The target is an ATP-binding protein from an unclassified Streptomyces.

Target sequence: MQLDAESTPVITSRYPLCVPADPTAPQVARIKGRTGLTMLGWPGSHLDAVEVLGVLVINALEHGTTPGAIRQLHACLSVTETRELLIDATDYNPTFRDFERAVAGELGQGLWRARQLGASISWSAAPDFSSKTVRAAMRPLGRGAL

Starting binder sequence: MSKLERIEKVLEEDIDDLFDLFERNPDEETVEELISAFLSDFYEFFEFNGEDSSDFEEIYERVFRRVKRRRRRRR

Here is the predicted structure of the unmutated complex.
């Protein structure tokens, strides 16, 4: 994805979290995410948000080429001034060649499922190309409002 | 229920769920490391948001002791 007017939203509250870079990562992220959403005071569905978080963490685990020294995956829950929830998962593969196919469900149901829960999915590489972040954006009224 | 009360309740559920998740794995040191990492997540939250962390430190310690005591009694 290329830069646009919405590439740097104004964040008013942020709950970063990390999880082990192993098969427990999605469940650990879902568990920790429940507390994070409560601390953020997110008024939308916590169940939907933690499911999307889990999907993004699974994606990071499967698509990240993690060097053996990397033991953690980093995610973040943020609320913007326009009351969007941003769910970020970062991995150490700075590209996402098959992004369009993934969100269409052609490579499995992961990111497609996140979209069915009302998330808008995007990604960007870090400026130094050491990593990428996949972002899901959700609104408090979720799927039914739009 | 107050916001702090909701956070204490959810945190207790989360810590308990982490113990359950890793009781199926024999690496107990990993469980305590993951629970301690909650505290690191909290400090990053408070740092970004400019909020005082002392109430959460008390909640975290109280919840962690309560869950550990409860789980020892089940054995």
């Amino acid at each position: 994805m290329q830069l646009d007017a919405e590439s740097t939203p104004v964040i008013t509250s942020r709950y970063p979290l990390c999880v082990p870079a192993d098969p427990t990562a999605p469940q650990v992220a879902r568990i920790k995410g429940r507390t994070g959403l409560t601390m953020l005071g997110w008024p939308g569905s916590h169940l939907d948000a933690v499911e999307v978080l889990g999907v993004l963490v699974i994606n990071a685990l499967e698509h990240g080429t993690t060097p053996g020294a990397i033991r953690q995956l980093h995610a973040c829950l943020s609320v913007t001034e326009t009351r969007e929830l941003l769910i970020d998962a970062t991995d150490y593969n700075p590209t996402f060649r098959d992004f369009e196919r993934a969100v269409a469900g052609e490579l499995g149901q992961g990111l497609w499922r996140a979209r069915q829960l009302g998330a808008s999915i995007s990604w960007s590489a870090a400026p130094d190309f050491s990593s990428k972040t996949v972002r899901a954006a959700m609104r408090p009224l979720g799927r039914g409002a739009l | 229920m107050s916001k702090l009360e909701r956070i204490e309740k959810v945190l207790e559920e989360d810590i308990d769920d982490l113990f359950d998740l890793f009781e199926r794995n024999p690496d107990e040191e990993t469980v305590e490391e993951l629970i301690s990492a909650f505290l690191s997540d909290f400090y990053e939250f408070f740092e970004f948001n400019g909020e005082d962390s002392s109430d959460f430190e008390e909640i975290y310690e109280r919840v962690f002791r309560r869950v550990k005591r409860r789980r020892r009694r089940r054995r």

All structures, and all judgments of whether an edit strengthens, weakens or preserves binding, are computed rather than measured.

## Trial 1: I7F and F45I

Set against the starting binder, the first template, the I7F/F45I variant is predicted to bind less well. In binder helix 1, F7 keeps the contact with target M39 and adds T35. In helix 2, I45 retains target Y15 and M39 and adds G36 and L40. However, binder K3 and D14 lose hydrogen bonds to the target backbone, which may outweigh the added packing.

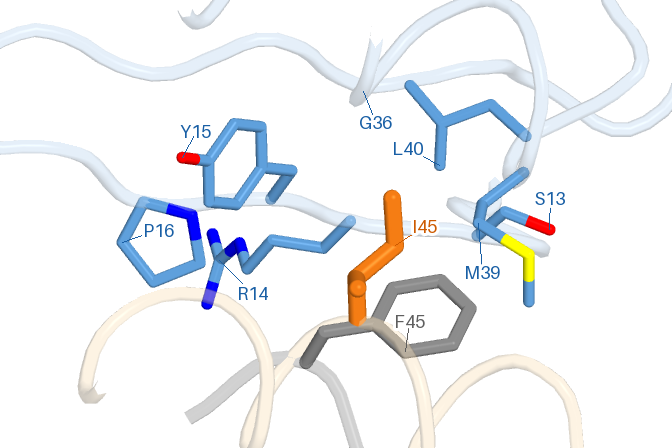
F45I near target Y15, G36, M39 and L40, with the old side chain gray, the new one orange and target residues blue. Here and below, any dashes link polar atoms that lie close in one sampled model; the discussion ignores those that don't recur across predictions.

## Trial 2: V10A and F22L

With V10A and F22L, the binder is expected to bind far worse. Both edits shrink helix 1 side chains. V10 rests against target R34 and T35, whereas A10 only grazes T35, and L22 loses the hold F22 has on target T24 and V28. Binder K3 also releases target M39. A new salt bridge from binder E33 to target R71 apparently cannot compensate.

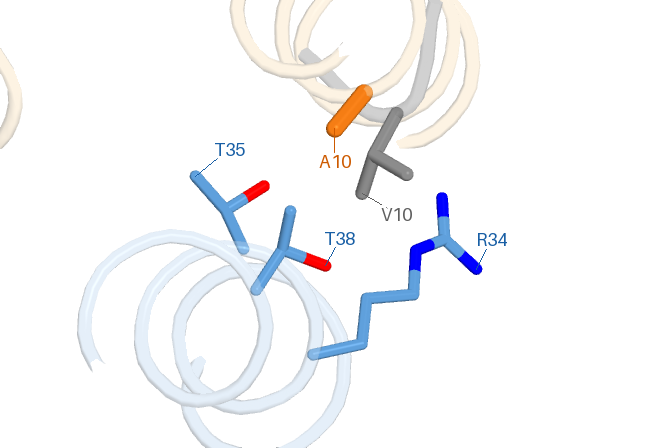
V10A beside target R34, T35 and T38.

## Trial 3: I7Y

The predicted change in binding for I7Y is a large decrease. Tyrosine meets target M39 as isoleucine does, but binder K3 loses M39, and binder V10 exchanges target R34 for T38. The bulkier ring may unsettle this end of helix 1.

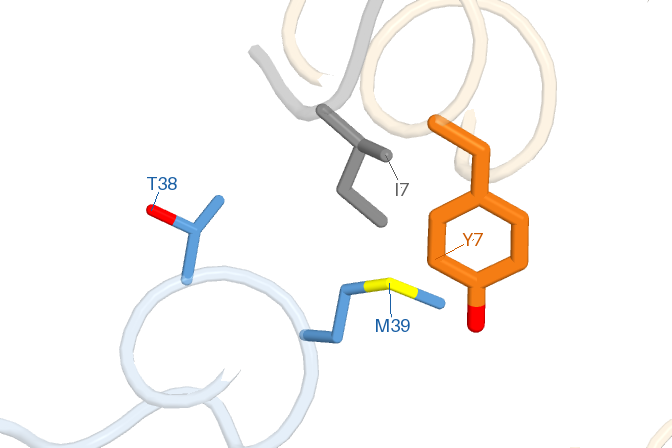
I7Y beside target T38 and M39.

## Trial 4: A37D

With the template as baseline, A37D leaves predicted affinity about level. In helix 2, A37 only brushes target K32. Aspartate brushes K32 and Q72 without forming a salt bridge, suggesting a peripheral position. The edit is not kept.

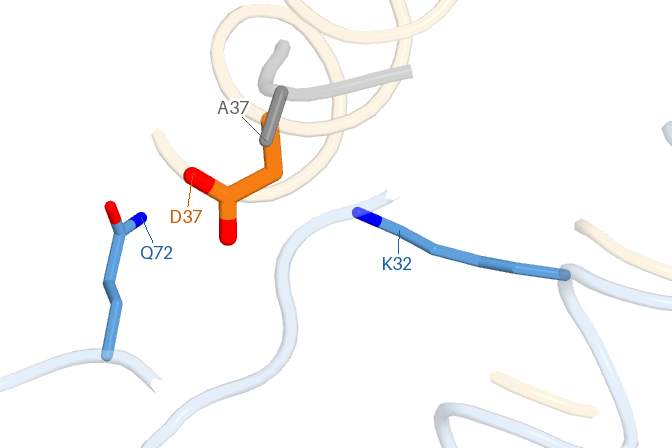
A37D near target K32 and Q72.

## Trial 5: L34Y and F48L

For L34Y with F48L, modelled binding deteriorates. In helix 2, Y34 firms up marginal contacts with target P20 and V28 and hydrogen-bonds to T24. Further along, F48 lies across target I11, S13 and R14, but L48 meets only P16. Losing the ring's broad coverage is a plausible cause, although the edits are not separated.

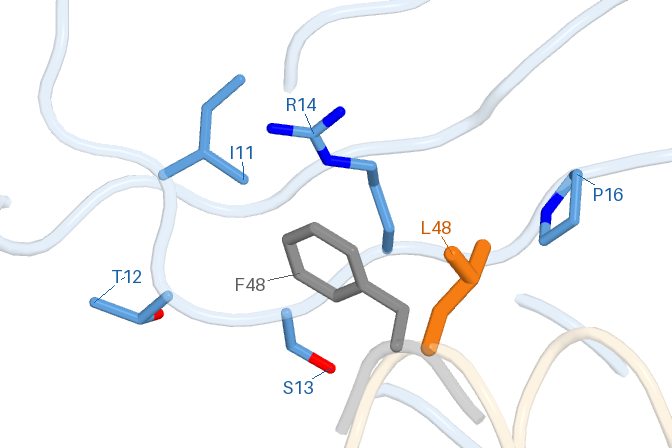
F48L among target I11, T12, S13, R14 and P16.

## Trial 6: L21D

Introduced into the template, L21D produces a predicted loss in binding. L21, in helix 1, leans against target Q27, while aspartate only skims Q27 and I31. A short, charged side chain probably cannot replace leucine's nonpolar packing.

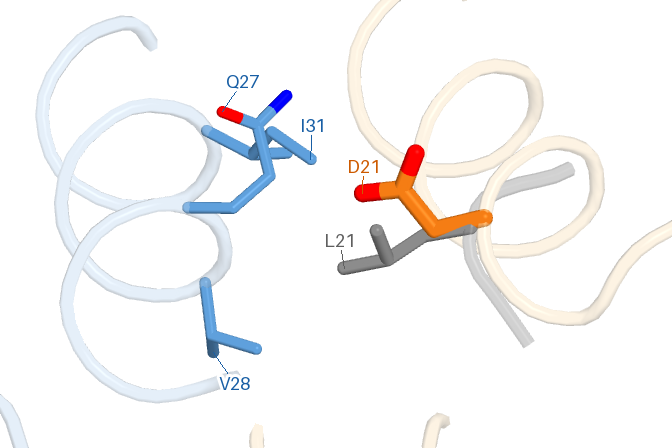
L21D near target Q27, V28 and I31.

## Trial 7: P26G

Set against the template, the P26G variant shows superior predicted binding and becomes the new template. Neither residue makes a lasting target contact from this binder loop, so contacts do not explain the gain. Glycine's backbone freedom might let the flanking helices settle more favorably.

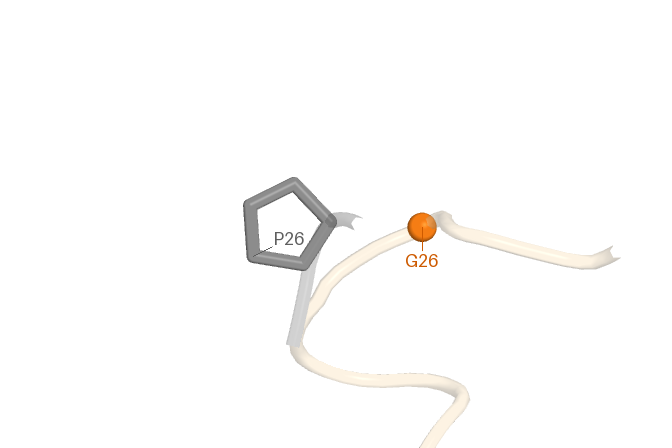
P26G, with no target residue close enough to be drawn.

## Trial 8: D41E

If D41E is made, the binder is expected to bind about equally well. D41, in helix 2, contacts target Y15 and L17 and forms a salt bridge with K32. The longer glutamate preserves these, reaches P16 and hydrogen-bonds to the C18 backbone. Binder N49 meanwhile loses its hydrogen bond to the target R14 backbone, perhaps offsetting the additions. The template is unchanged.

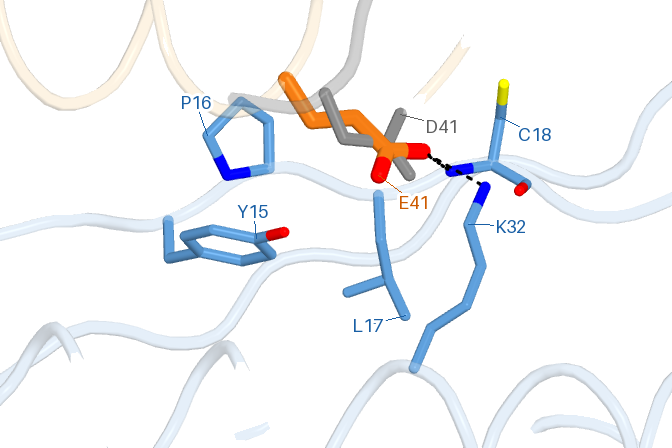
D41E with target Y15, P16, L17, C18 and K32.

## Trial 9: K3S and L21W

For K3S with L21W, the computed result is a large decrease in binding. Serine gives up both the packing of K3 against target M39 and its hydrogen bond to that residue's backbone. W21 keeps target Q27 and adds T24. Helix 1 may have lost an anchor, though the bulk of tryptophan could also be costly.

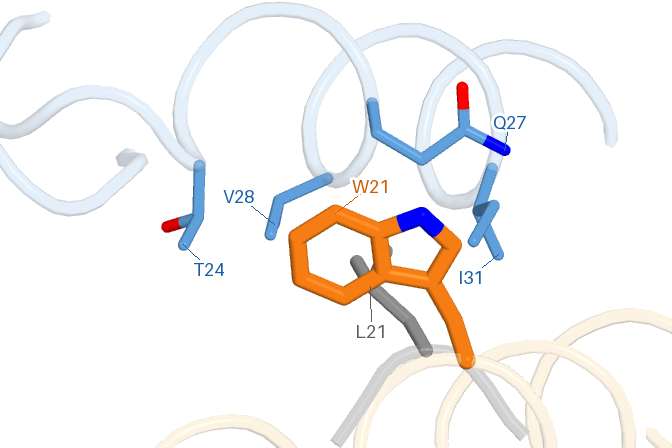
L21W near target T24, Q27, V28 and I31.

## Trial 10: F38H and F42M

Relative to the template, F38H and F42M lower predicted affinity. These helix 2 positions keep their target partners: K32 and T35 for residue 38, and Y15, T35 and M39 for residue 42. The contacts therefore do not explain the decline, although polar histidine or flexible methionine may fit less snugly than phenylalanine.

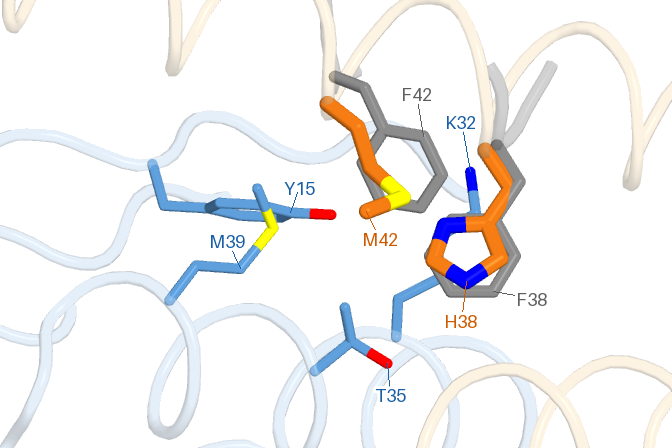
F42M and F38H with target Y15, K32, T35 and M39.

## Trial 11: D17V and F38E

For D17V with F38E, modelled binding deteriorates sharply. V17, in helix 1, still touches target I31 but cannot form the salt bridge D17 makes with R34. E38 abandons target T35 and scarcely meets K32, gaining no salt bridge despite the complementary charge. Binder K3 and V10 also lose contacts. Either edit could be responsible.

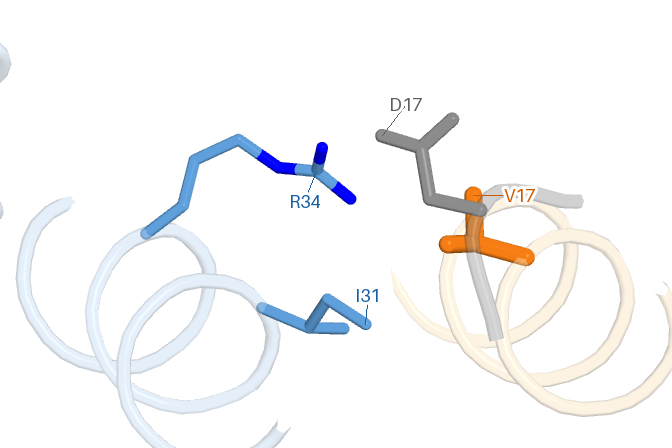
D17V beside target I31 and R34.

## Trial 12: D41I and F48Q

Together, D41I and F48Q produce a large predicted loss in binding. I41 retains target Y15 but loses L17 and the K32 salt bridge. Q48 keeps only a glancing contact with target R14, and neighboring binder residues E44 and N49 lose contacts too. Helix 2 appears to loosen from the target's strand.

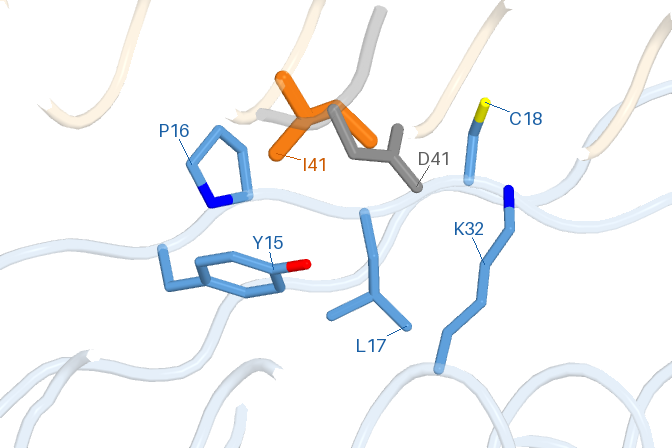
D41I with target Y15, P16, L17, C18 and K32.

## Trial 13: L21I and F45N

The L21I/F45N variant is predicted to be far inferior to the template. I21 keeps target Q27 and adds T24. N45 stays against target Y15 and hydrogen-bonds to the P16 backbone, but leaves M39. Binder D14 and F22 also lose contacts. Placing a polar amide in a hydrophobic cluster is the likelier cause, though it is not tested alone.

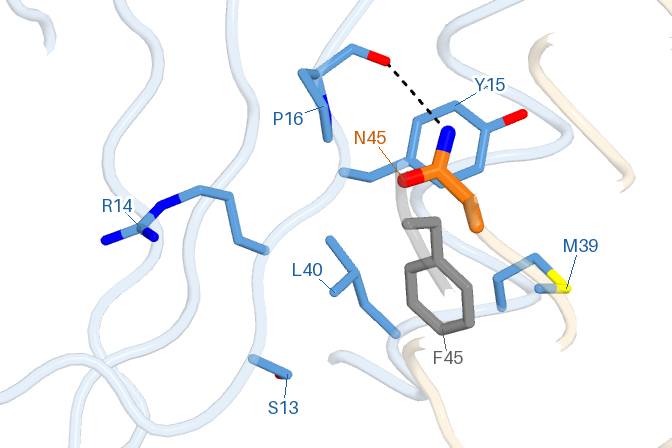
F45N near target Y15, P16, M39 and L40.

## Trial 14: L34V and D41E

With L34V and D41E, the binder is expected to bind better, and both edits enter the template. V34 keeps the contact with target P20, and its backbone now hydrogen-bonds to target K32. E41 retains the K32 salt bridge and adds hydrogen bonds to target Y15 and the C18 backbone. Since D41E alone is about neutral in trial 8, the gain probably depends on L34V, by itself or in combination.

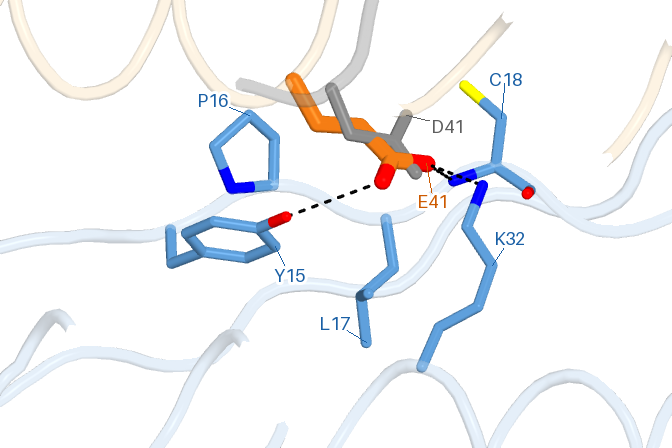
D41E with target Y15, P16, L17, C18 and K32.

## Trial 15: E13F and E41L

The predicted change in binding for E13F with E41L is a large decrease. In the template, E13 of helix 1 only grazes target R34, while E41 bonds with target Y15, C18 and K32. The variant cannot be placed reliably on the target, so its contacts are unknown. Leucine cannot make those polar bonds, which suggests a cause without excluding E13F.

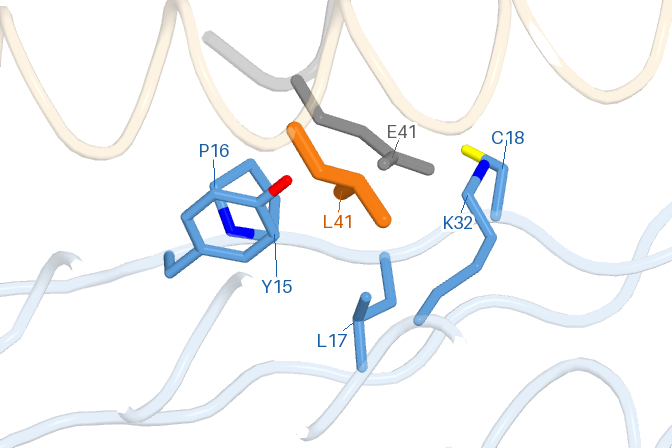
E41L, with the variant laid onto the earlier design's pose, near target Y15, P16, L17, C18 and K32.

## Trial 16: F48Q

Against the current template, F48Q alone lowers predicted affinity. F48 spans target I11, T12, S13 and R14, whereas glutamine holds only R14. Binder V34 also loses its hydrogen bond to target K32. Together with trials 5 and 12, this suggests that the site favors a broad aromatic face.

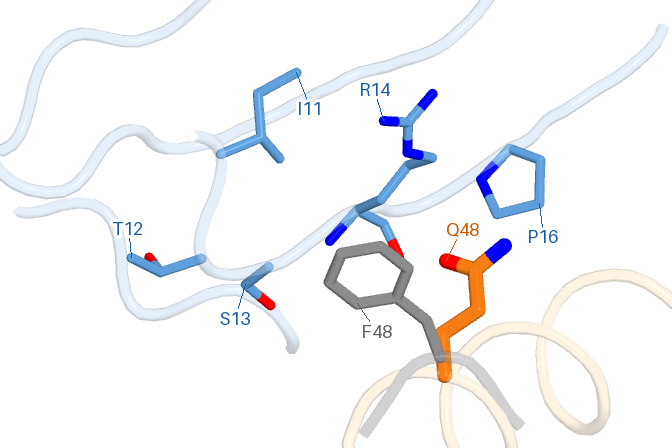
F48Q near target I11, T12, S13, R14 and P16.

## Trial 17: N49E and S53M

For N49E with S53M, modelled binding improves, and both edits are kept. Residue 49, in helix 2, only skims target T12 and S13 before and after, and loop residue 53 makes no lasting target contact. Binder I7 gains target T38, while binder K3 packs less against target M39. These shifts do not clearly explain the gain.

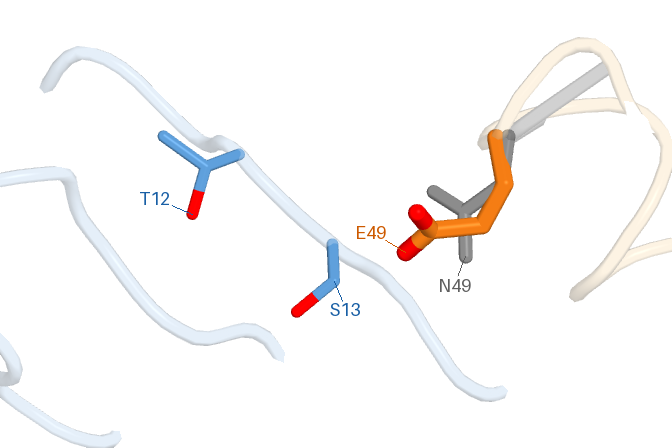
N49E near target T12 and S13.

## Final design and target preferences

The best design carries P26G, L34V, D41E, N49E and S53M. It has a confidently modelled interface and is predicted to bind far better than the starting binder.

Final binder sequence: MSKLERIEKVLEEDIDDLFDLFERNGDEETVEEVISAFLSEFYEFFEFEGEDMSDFEEIYERVFRRVKRRRRRRR

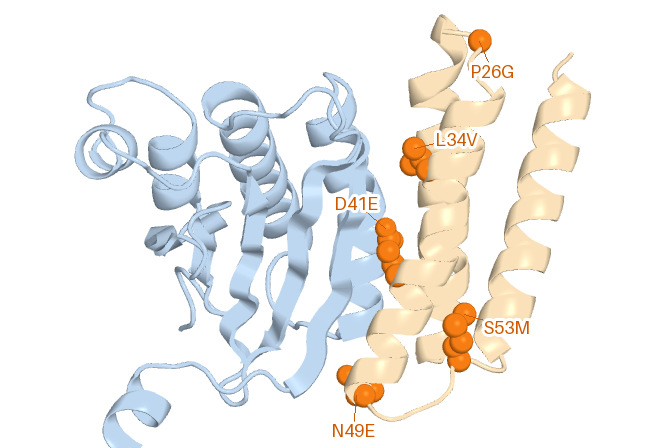
The final complex, with the target pale blue, the binder pale orange and side chains that differ from the start as orange spheres.

The predictions favor a hydrophobic center around target Y15, T35 and M39, supplied by binder F38, F42, F45, F46 and F56, with aromatic F48 covering the target from I11 to R14. Along binder helix 1, they favor nonpolar I7, V10, L18, L21 and F22 against the target's helical face, with K3 bonding to the target M39 backbone.

Acidic side chains suit the target's basic residues: binder D14 and D17 at R34, and aspartate or glutamate at binder position 41 for K32. Glycine is favored at binder loop position 26, as is valine at 34 when paired with E41. Binder E49 and M53 are favored as a pair, for unclear reasons.

Single edits argue against tyrosine at binder position 7, aspartate at 21 and glutamine at 48. Paired edits argue, less directly, against replacing the central phenylalanines, shortening binder K3, V10 or F22, and making position 17 or 41 hydrophobic. Extra contacts alone do not ensure better predicted binding, particularly when existing hydrogen bonds are lost.